# Fitting an antibody to a bacterial β-sheet surface

An exposed β-sheet poses a mixed chemical problem. Nonpolar side chains that favor burial lie beside charges and backbone groups that give up water only at a cost, and a binder must accommodate both. The site studied here, made mostly of strands, belonged to a bifunctional deaminase-reductase C-terminal domain-containing protein from Gammaproteobacteria. The binder was an antibody Fv.

Target sequence: MFGLGKQRLSLSTKECELIDNQISEVLHNVMARLISGDFLVAGGTSVLIKKYEIDSRPLIISICDDGVVDIAGQEKNVESISSLLRKNQ

Starting antibody: VH: QVHLQQSGAELLRPGTSVKMSCKASGYTFTDFWIGWTKQRPGHGLEWIGDIDPEDGDTNYNEKFKGKATLTADKSSSTAYMQFSSLTSEDSAIYYCARIDSKSPYIYITGYWGQGTSVTVSS VL: DIILTQDELSNPVTSGESVSISCRSSKSVVNSKEFDVLNWFLQRPGQSPQLLIYLALLRLSGVSDRFSGSGSGTDFTLEISRVKAEDVGVYYCQQTLGDPPTFGGGTKLEIK

Co-folded model of the target and the binder:
Amino acid sequence: MFGLGKQRLSLSTKECELIDNQISEVLHNVMARLISGDFLVAGGTSVLIKKYEIDSRPLIISICDDGVVDIAGQEKNVESISSLLRKNQ
Amino acid sequence: QVHLQQSGAELLRPGTSVKMSCKASGYTFTDFWIGWTKQRPGHGLEWIGDIDPEDGDTNYNEKFKGKATLTADKSSSTAYMQFSSLTSEDSAIYYCARIDSKSPYIYITGYWGQGTSVTVSS
Amino acid sequence: DIILTQDELSNPVTSGESVSISCRSSKSVVNSKEFDVLNWFLQRPGQSPQLLIYLALLRLSGVSDRFSGSGSGTDFTLEISRVKAEDVGVYYCQQTLGDPPTFGGGTKLEIK
Repeated sequence: MFGLGKQRLSLSTKECELIDNQISEVLHNVMARLISGDFLVAGGTSVLIKKYEIDSRPLIISICDDGVVDIAGQEKNVESISSLLRKNQ
Repeated sequence: QVHLQQSGAELLRPGTSVKMSCKASGYTFTDFWIGWTKQRPGHGLEWIGDIDPEDGDTNYNEKFKGKATLTADKSSSTAYMQFSSLTSEDSAIYYCARIDSKSPYIYITGYWGQGTSVTVSS
Repeated sequence: DIILTQDELSNPVTSGESVSISCRSSKSVVNSKEFDVLNWFLQRPGQSPQLLIYLALLRLSGVSDRFSGSGSGTDFTLEISRVKAEDVGVYYCQQTLGDPPTFGGGTKLEIK
């Protein structure tokens, strides 16, 4: 199999664990279902990637070790979740 | 700062071989695989293969098996690709790229070398 | 091999407009972890490819939020809002499910 990694990574900072917990709580409260997750290196940093399902549509969350969060999916869901995450800060 | 510096342009005759290099800096060379891609005008991008610098493990596109040979030198932080029995179809730009993902499921290349131009002419 | 098909843009784009670039896969690119392993690259004139989007949807750190990916399974789109001169180049999709990984033929973006 082409160049796929032989090692798995995990989030390395408490800040990213806290962010993951906060996002997980918000997504739980809106009835999102966790489908899958993985760790990788992207853009020079470790990244936690999690795929959720909301209203039968996918939403992907990325959490970088530097604390940067990205949310991708259907625009309405992205806007709704982003708003809830800002309120929980 | 992650950087991949590739060797200079090559002008070669058919039937010969070429070995090009990709020197890595700004990270621990053995932590990430290096992938190689061919680009010909009008033929887009083709994956050739990749190498794990830690142990020399390789994967090849079946199309390039026997044609391309990938090696890596830990002491110089340099990956190499050698092409044998050159033909005009080997005229292309060749890129090396660091395979950033260490996931067994997700393959991404976020850092690319500047490319090595190879011209094979009669 | 998994074949990725990209349509050509019919006309140069006016600066400030939005553009959509399509990529269709000959088979599903969903892996065993349920991720769509499809990447988008930009190759600007005279430069090496630059990764923009991975897993069909996620922007690589440092990539402008004017770029967004969508789609799943076999049909994917890269959208570029408020197109700028620096967006000129060829856009390639890449699948990494199959062995070998393969690229689409590219979609050239020009600005008039």

All structures and outcomes were computed, with each effect judged by comparing modelled interfaces, and none was measured. Residues are numbered sequentially along each chain rather than by an antibody convention.

In the starting model, heavy-chain CDR-H2 met the target's N-terminus, and CDR-H3 lay against target D38 and L40 to A42. The light-chain loops covered target I49, K51 and I60. Each candidate was made from the running best and compared with it.

## Candidate 1

Heavy-chain Y111G was predicted to help binding. The tyrosine, in CDR-H3, had only grazed target G43 and G44, and glycine made no steady contact. The pose shifted, and heavy-chain D100 gained hydrogen bonds to the backbone of both target glycines, while bonds to target M1 and G3 were lost. Removing the ring may have let a polar group approach this exposed backbone. The candidate became the running best.

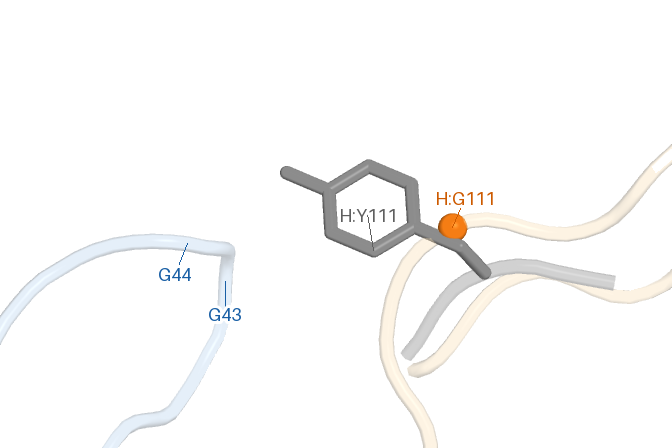
Heavy-chain Y111G beside target G43 and G44, with the old side chain in gray, the new residue in orange and target residues in blue. In every panel, a dashed line is a polar contact in that particular model; only those that persist from model to model count as bonds in the text.

## Candidate 2

With heavy-chain D52E, I99Y and K102A, predicted binding deteriorated. In CDR-H2, the longer E52 still packed on target K6 but lost the salt bridge, which heavy-chain D55 took over in a shifted pose. In CDR-H3, Y99 gained packing on target F2 and G3, while position 102 went from brushing target L4 to brushing G5 and Q7. Hydrogen bonds from that loop to target V41 and G44 disappeared, a loss the new packing may not have repaid. The mutations were discarded.

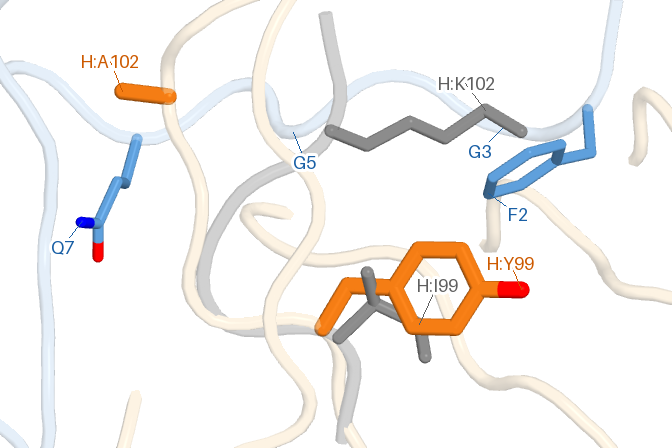
Heavy-chain K102A and I99Y near target F2, G3, G5 and Q7, with the old binder laid onto the new pose.

## Candidate 3

Light-chain E34G, L58F and G98V gave an increase in predicted binding. In CDR-L1, G34 gave up packing on target I35 but kept its backbone hydrogen bond to target K51. In CDR-L2, F58 stayed on target I60 and S62 and exchanged I49 for D70. Position 98, in CDR-L3, had no steady contact either way, and heavy-chain D52 lost its salt bridge. A broad ring plausibly suited the sheet, although this comparison could not apportion the credit. All three mutations were carried forward.

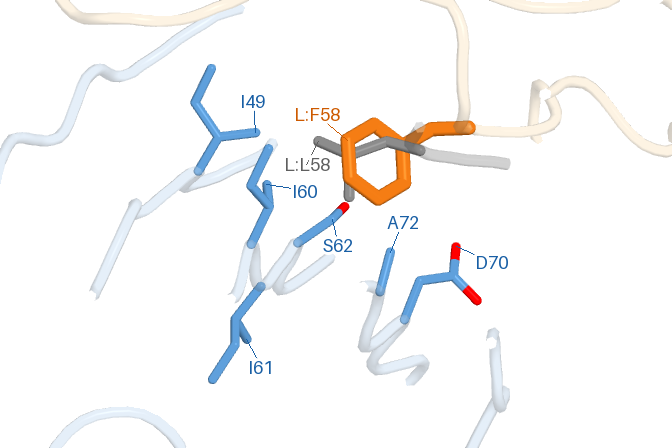
Light-chain L58F among target I49, I60, I61, S62, D70 and A72.

## Candidate 4

Heavy-chain I108V with light-chain K33L and D99Y appeared to hurt binding in the model. K33, in CDR-L1, had formed a salt bridge with target D38 and a hydrogen bond to the target G37 backbone. Leucine lost both, keeping its backbone bond to target S36 and packing on S36 and D38. In CDR-H3, I108 had packed on target A42, which the shorter valine only skimmed. Light-chain position 99 made no steady contact. Lost polar bonds and looser packing could both have contributed, and nothing was retained.

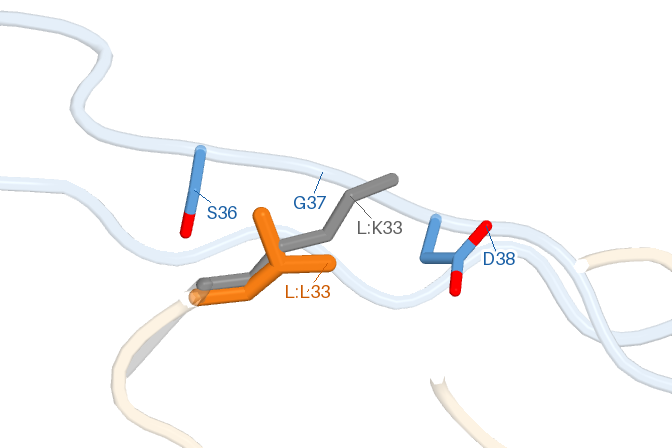
Light-chain K33L beside target S36, G37 and D38.

## Candidate 5

For heavy-chain F32Y and Y107S with light-chain K33L, modelled binding fell below the running best. Y32, in CDR-H1, gained only a marginal contact with target V41, and position 107, in CDR-H3, had no steady partner before or after. L33 again gave up the charge pair with target D38, the clearest chemical loss. The set was dropped.

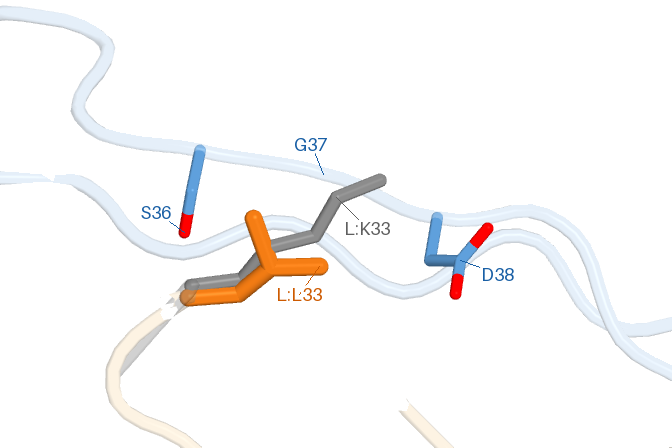
Light-chain K33L with target S36, G37 and D38.

## Candidate 6

Heavy-chain I108V with light-chain K33L and L97D produced a predicted decrease in binding. V108 left target A42 and merely brushed L40, while position 97, in CDR-L3, had no steady contact in either form. Target D38 lost its lysine partner but gained a hydrogen bond from heavy-chain S103, apparently too little compensation. The running best stood.

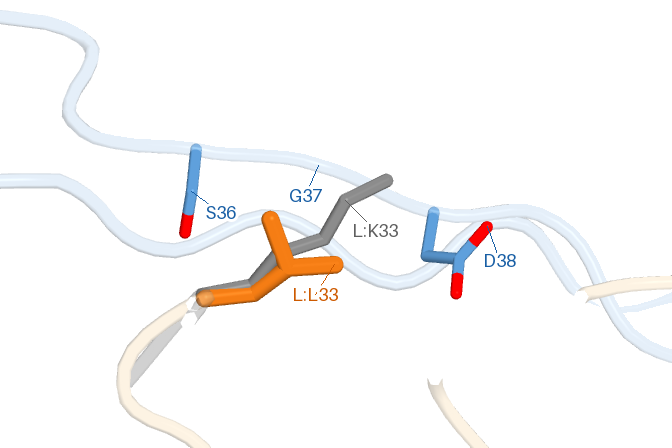
Light-chain K33L near target S36, G37 and D38.

## Candidate 7

Heavy-chain F32Y with light-chain K33L and L60P was expected to weaken binding. L60, in CDR-L2, had packed on target A42 and G43, which the compact proline scarcely reached. Y32 grazed target V41, and L33 lacked the salt bridge as before. Light-chain Y54 gained a hydrogen bond to target S62, but the combination was not kept.

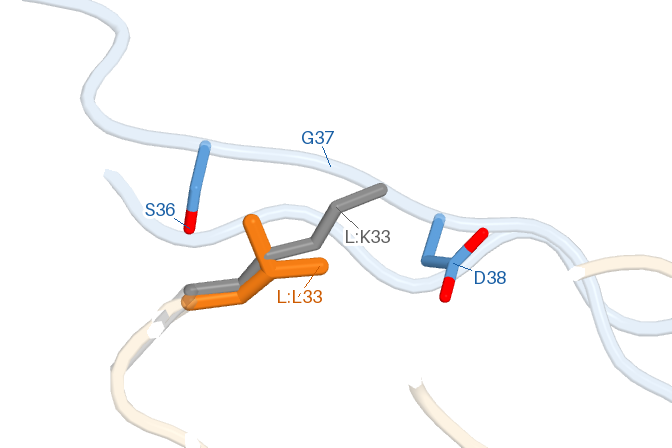
Light-chain K33L against target S36, G37 and D38.

## Candidate 8

With heavy-chain F32Y and light-chain L60P and D99S, computed binding declined. P60 packed on target A42 but left G43, Y32 again grazed target V41, and light-chain position 99 had no steady contact. Heavy-chain D100 exchanged its bonds to target G43 and G44 for a backbone bond to V41. Rearrangement around this target loop may have contributed, and the mutations were set aside.

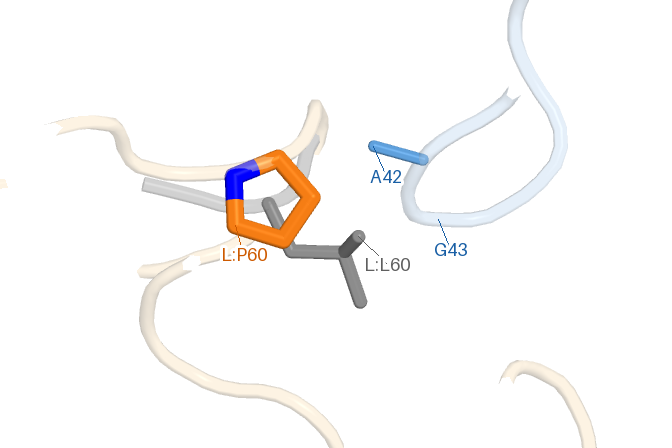
Light-chain L60P beside target A42 and G43.

## Candidate 9

Light-chain F35Y caused a large decrease in predicted binding. The CDR-L1 phenylalanine had packed on target I49, K50, K51 and I60. Tyrosine kept only I49 of these and instead packed on and hydrogen-bonded to target D38, while light-chain K33 lost its bonds to target S36 and G37. A hydroxyl is costly to bury, so it probably suited the original, largely nonpolar seat poorly. Phenylalanine was retained.

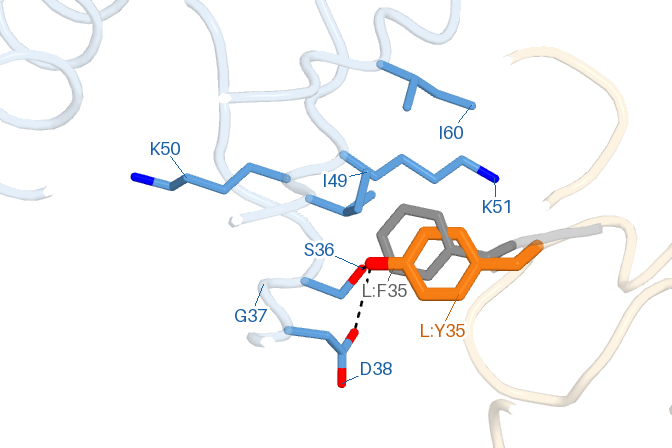
Light-chain F35Y among target S36, G37, D38, I49, K50, K51 and I60.

## Candidate 10

Light-chain K33L alone was predicted to hurt binding. The salt bridge to target D38 and the hydrogen bond to G37 vanished, while L33 packed on target S36 and D38, and heavy-chain I106 also reached D38. In this background, hydrocarbon packing seemed a poor exchange for a partner to the carboxylate. The mutation was not adopted here.

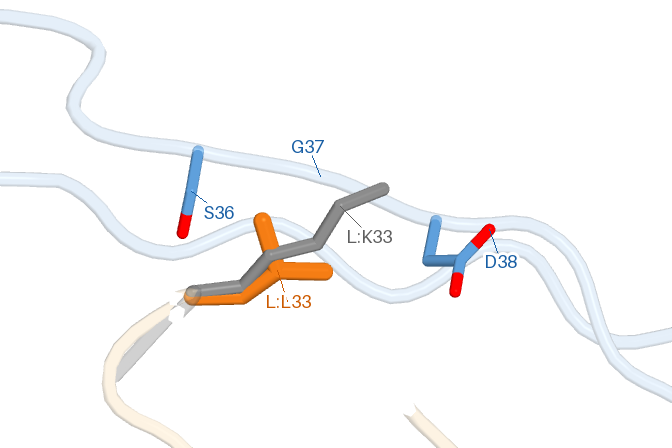
Light-chain K33L facing target S36, G37 and D38.

## Candidate 11

With heavy-chain I99R and light-chain K33L and L60P, predicted binding improved. Position 99, in CDR-H3, made no steady contact as isoleucine or arginine. L33 lost the same polar bonds as before, and P60 only skimmed target A42 and G43. CDR-H3, however, rearranged: heavy-chain K102 packed on target F39, L40 and V41, while D100 and S101 lost their hydrogen bonds to the target backbone.

Candidate 7 had carried the same light-chain pair with heavy-chain F32Y in place of I99R. Arginine may therefore have helped indirectly by reshaping its loop, but it was never tested alone. All three mutations entered the running best.

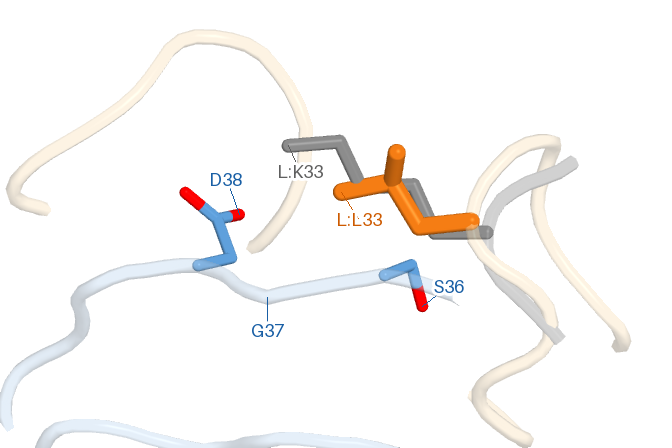
Light-chain K33L alongside target S36, G37 and D38.

## Candidate 12

Heavy-chain F32Y and I108V with light-chain P100V left predicted binding essentially unchanged. Both rings at position 32 grazed target V41, V108 loosened the packing on target L40, and light-chain position 100, in CDR-L3, made no steady contact. Heavy-chain K102 lost its packing, but D100 and S101 gained bonds to the backbone of target V41 and F39, perhaps balancing the loss. The running best was kept.

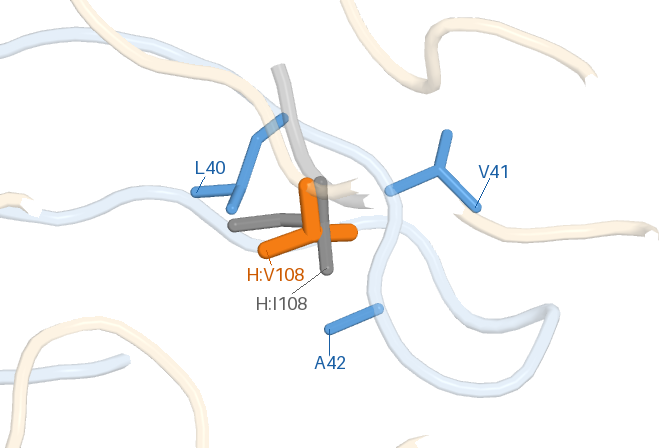
Heavy-chain I108V beside target L40, V41 and A42.

## Candidate 13

Light-chain L97D seemed binding-neutral in the model. Neither residue made steady contact with the target, and the only loss was the packing of heavy-chain Y105 on target D38. The position apparently tolerated a charge without benefiting from it, so leucine stayed.

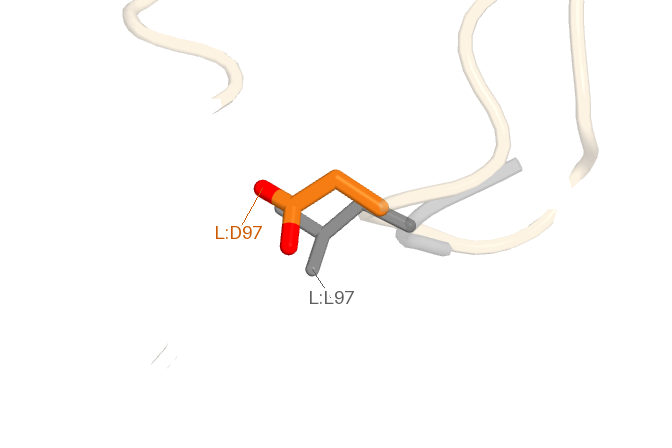
Light-chain L97D, with no target residue close enough to be drawn.

## Candidate 14

With light-chain D99S, modelled binding deteriorated. Neither aspartate nor serine at this CDR-L3 position had a steady target contact. Heavy-chain K102 lost its packing, but that had also happened in the neutral candidate 12, so the contacts did not explain the result. Aspartate was retained.

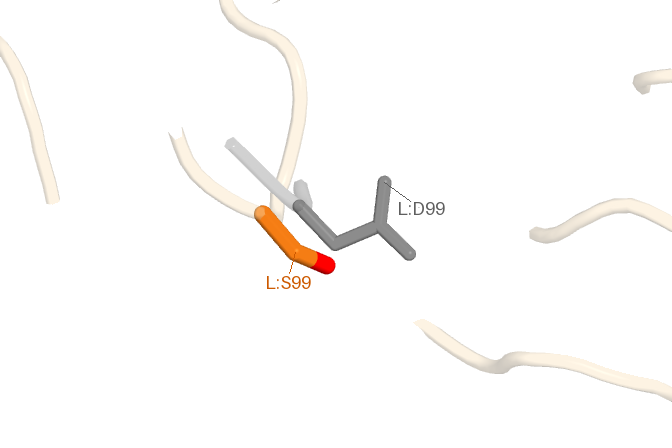
Light-chain D99S, with no target residue near enough to appear.

## Candidate 15

Heavy-chain D100H and I106T with light-chain G34F lowered predicted binding. H100 extended its packing from target V41 to F39 and L40 and hydrogen-bonded to the F39 backbone. T106, also in CDR-H3, kept its packing on target D38 and L40 and added hydrogen bonds to D38. F34 gained packing on target I35 and K51. The new contacts may not have repaid the loss of heavy-chain K102 packing and the cost of burying polar groups. None of the mutations was kept.

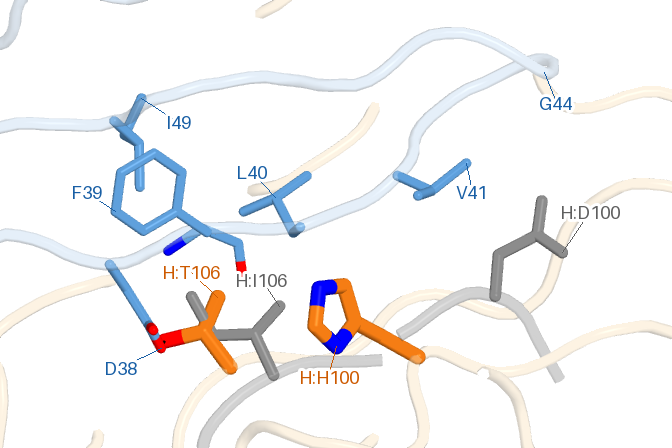
Heavy-chain I106T and D100H among target D38, F39, L40, V41, G44 and I49.

## Candidate 16

Light-chain F58L was predicted to weaken binding greatly. In the running best, the ring spanned target I49, I60, S62, D70 and A72, whereas leucine reached only I60 and S62. This reversal isolated one mutation from candidate 3 and suggested that a broad, flat side chain covered the sheet better than a smaller branched one. F58 remained.

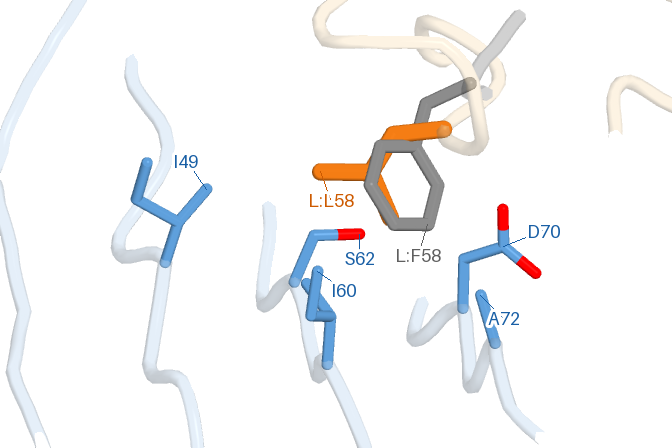
Light-chain F58L over target I49, I60, S62, D70 and A72.

## Candidate 17

With light-chain F35Y, computed binding fell far below the running best. Tyrosine kept the packing on target I49 and K51, exchanged K50 for I60 and made no hydrogen bond to the target. Heavy-chain K102 also lost its packing. These changes did not fully explain so large a penalty, but a poorly accommodated hydroxyl would fit both this result and candidate 9. The mutation was discarded.

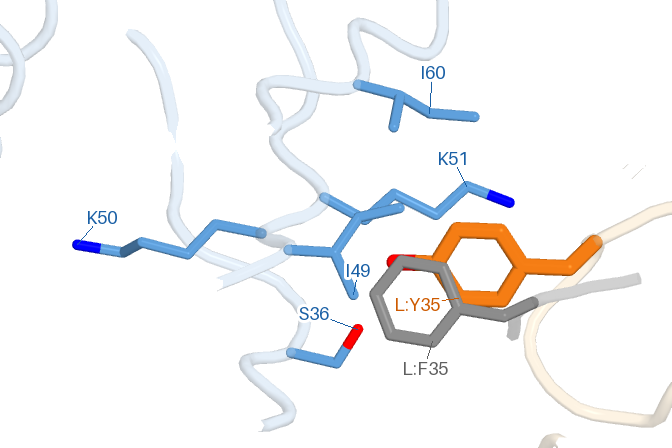
Light-chain F35Y near target S36, I49, K50, K51 and I60.

## The final design

Candidate 11 was the overall best, with a confidently modelled interface and far better predicted binding than the starting antibody. It carried heavy-chain I99R and Y111G and light-chain K33L, E34G, L58F, L60P and G98V.

Final antibody: VH: QVHLQQSGAELLRPGTSVKMSCKASGYTFTDFWIGWTKQRPGHGLEWIGDIDPEDGDTNYNEKFKGKATLTADKSSSTAYMQFSSLTSEDSAIYYCARRDSKSPYIYITGGWGQGTSVTVSS VL: DIILTQDELSNPVTSGESVSISCRSSKSVVNSLGFDVLNWFLQRPGQSPQLLIYLALFRPSGVSDRFSGSGSGTDFTLEISRVKAEDVGVYYCQQTLVDPPTFGGGTKLEIK

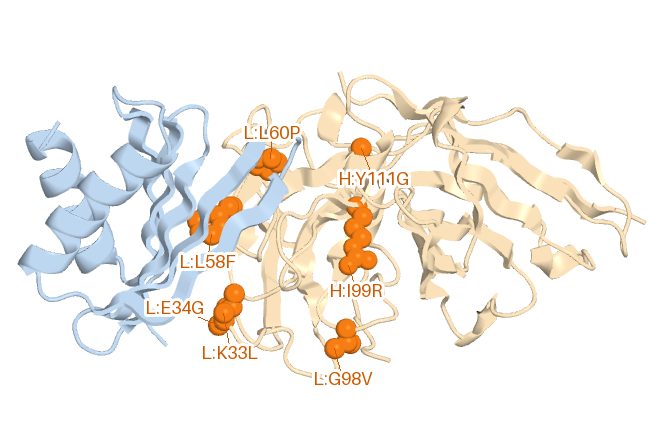
The final complex, with the target in pale blue, the binder in pale orange and side chains that differ from the start as orange spheres.

## What the target wanted

The predictions most strongly favored two light-chain phenylalanines: F35 against target I49, K50 and K51, and F58 across target I49, I60, S62, D70 and A72. Adding a hydroxyl to the first or shrinking the second to leucine was heavily penalized. Between the sheet's nonpolar residues and its polar ones, light-chain Y54 served both, packing on target L40, A42 and V47 and hydrogen-bonding to S62, although it was never varied.

In the heavy chain, the favored CDR-H3 covered target F39 to V41 with K102, I106 and I108, offered S103 to target D38, and had glycine rather than tyrosine at position 111. Target D38 favored lysine over leucine at light-chain position 33 when that change was tested alone; leucine came out ahead only together with heavy-chain I99R and light-chain L60P.

Finally, the predictions argued against judging a mutation by its own contacts. Added hydrogen bonds did not guarantee a gain, and light-chain D99 was favored over serine despite making no steady contact with the target.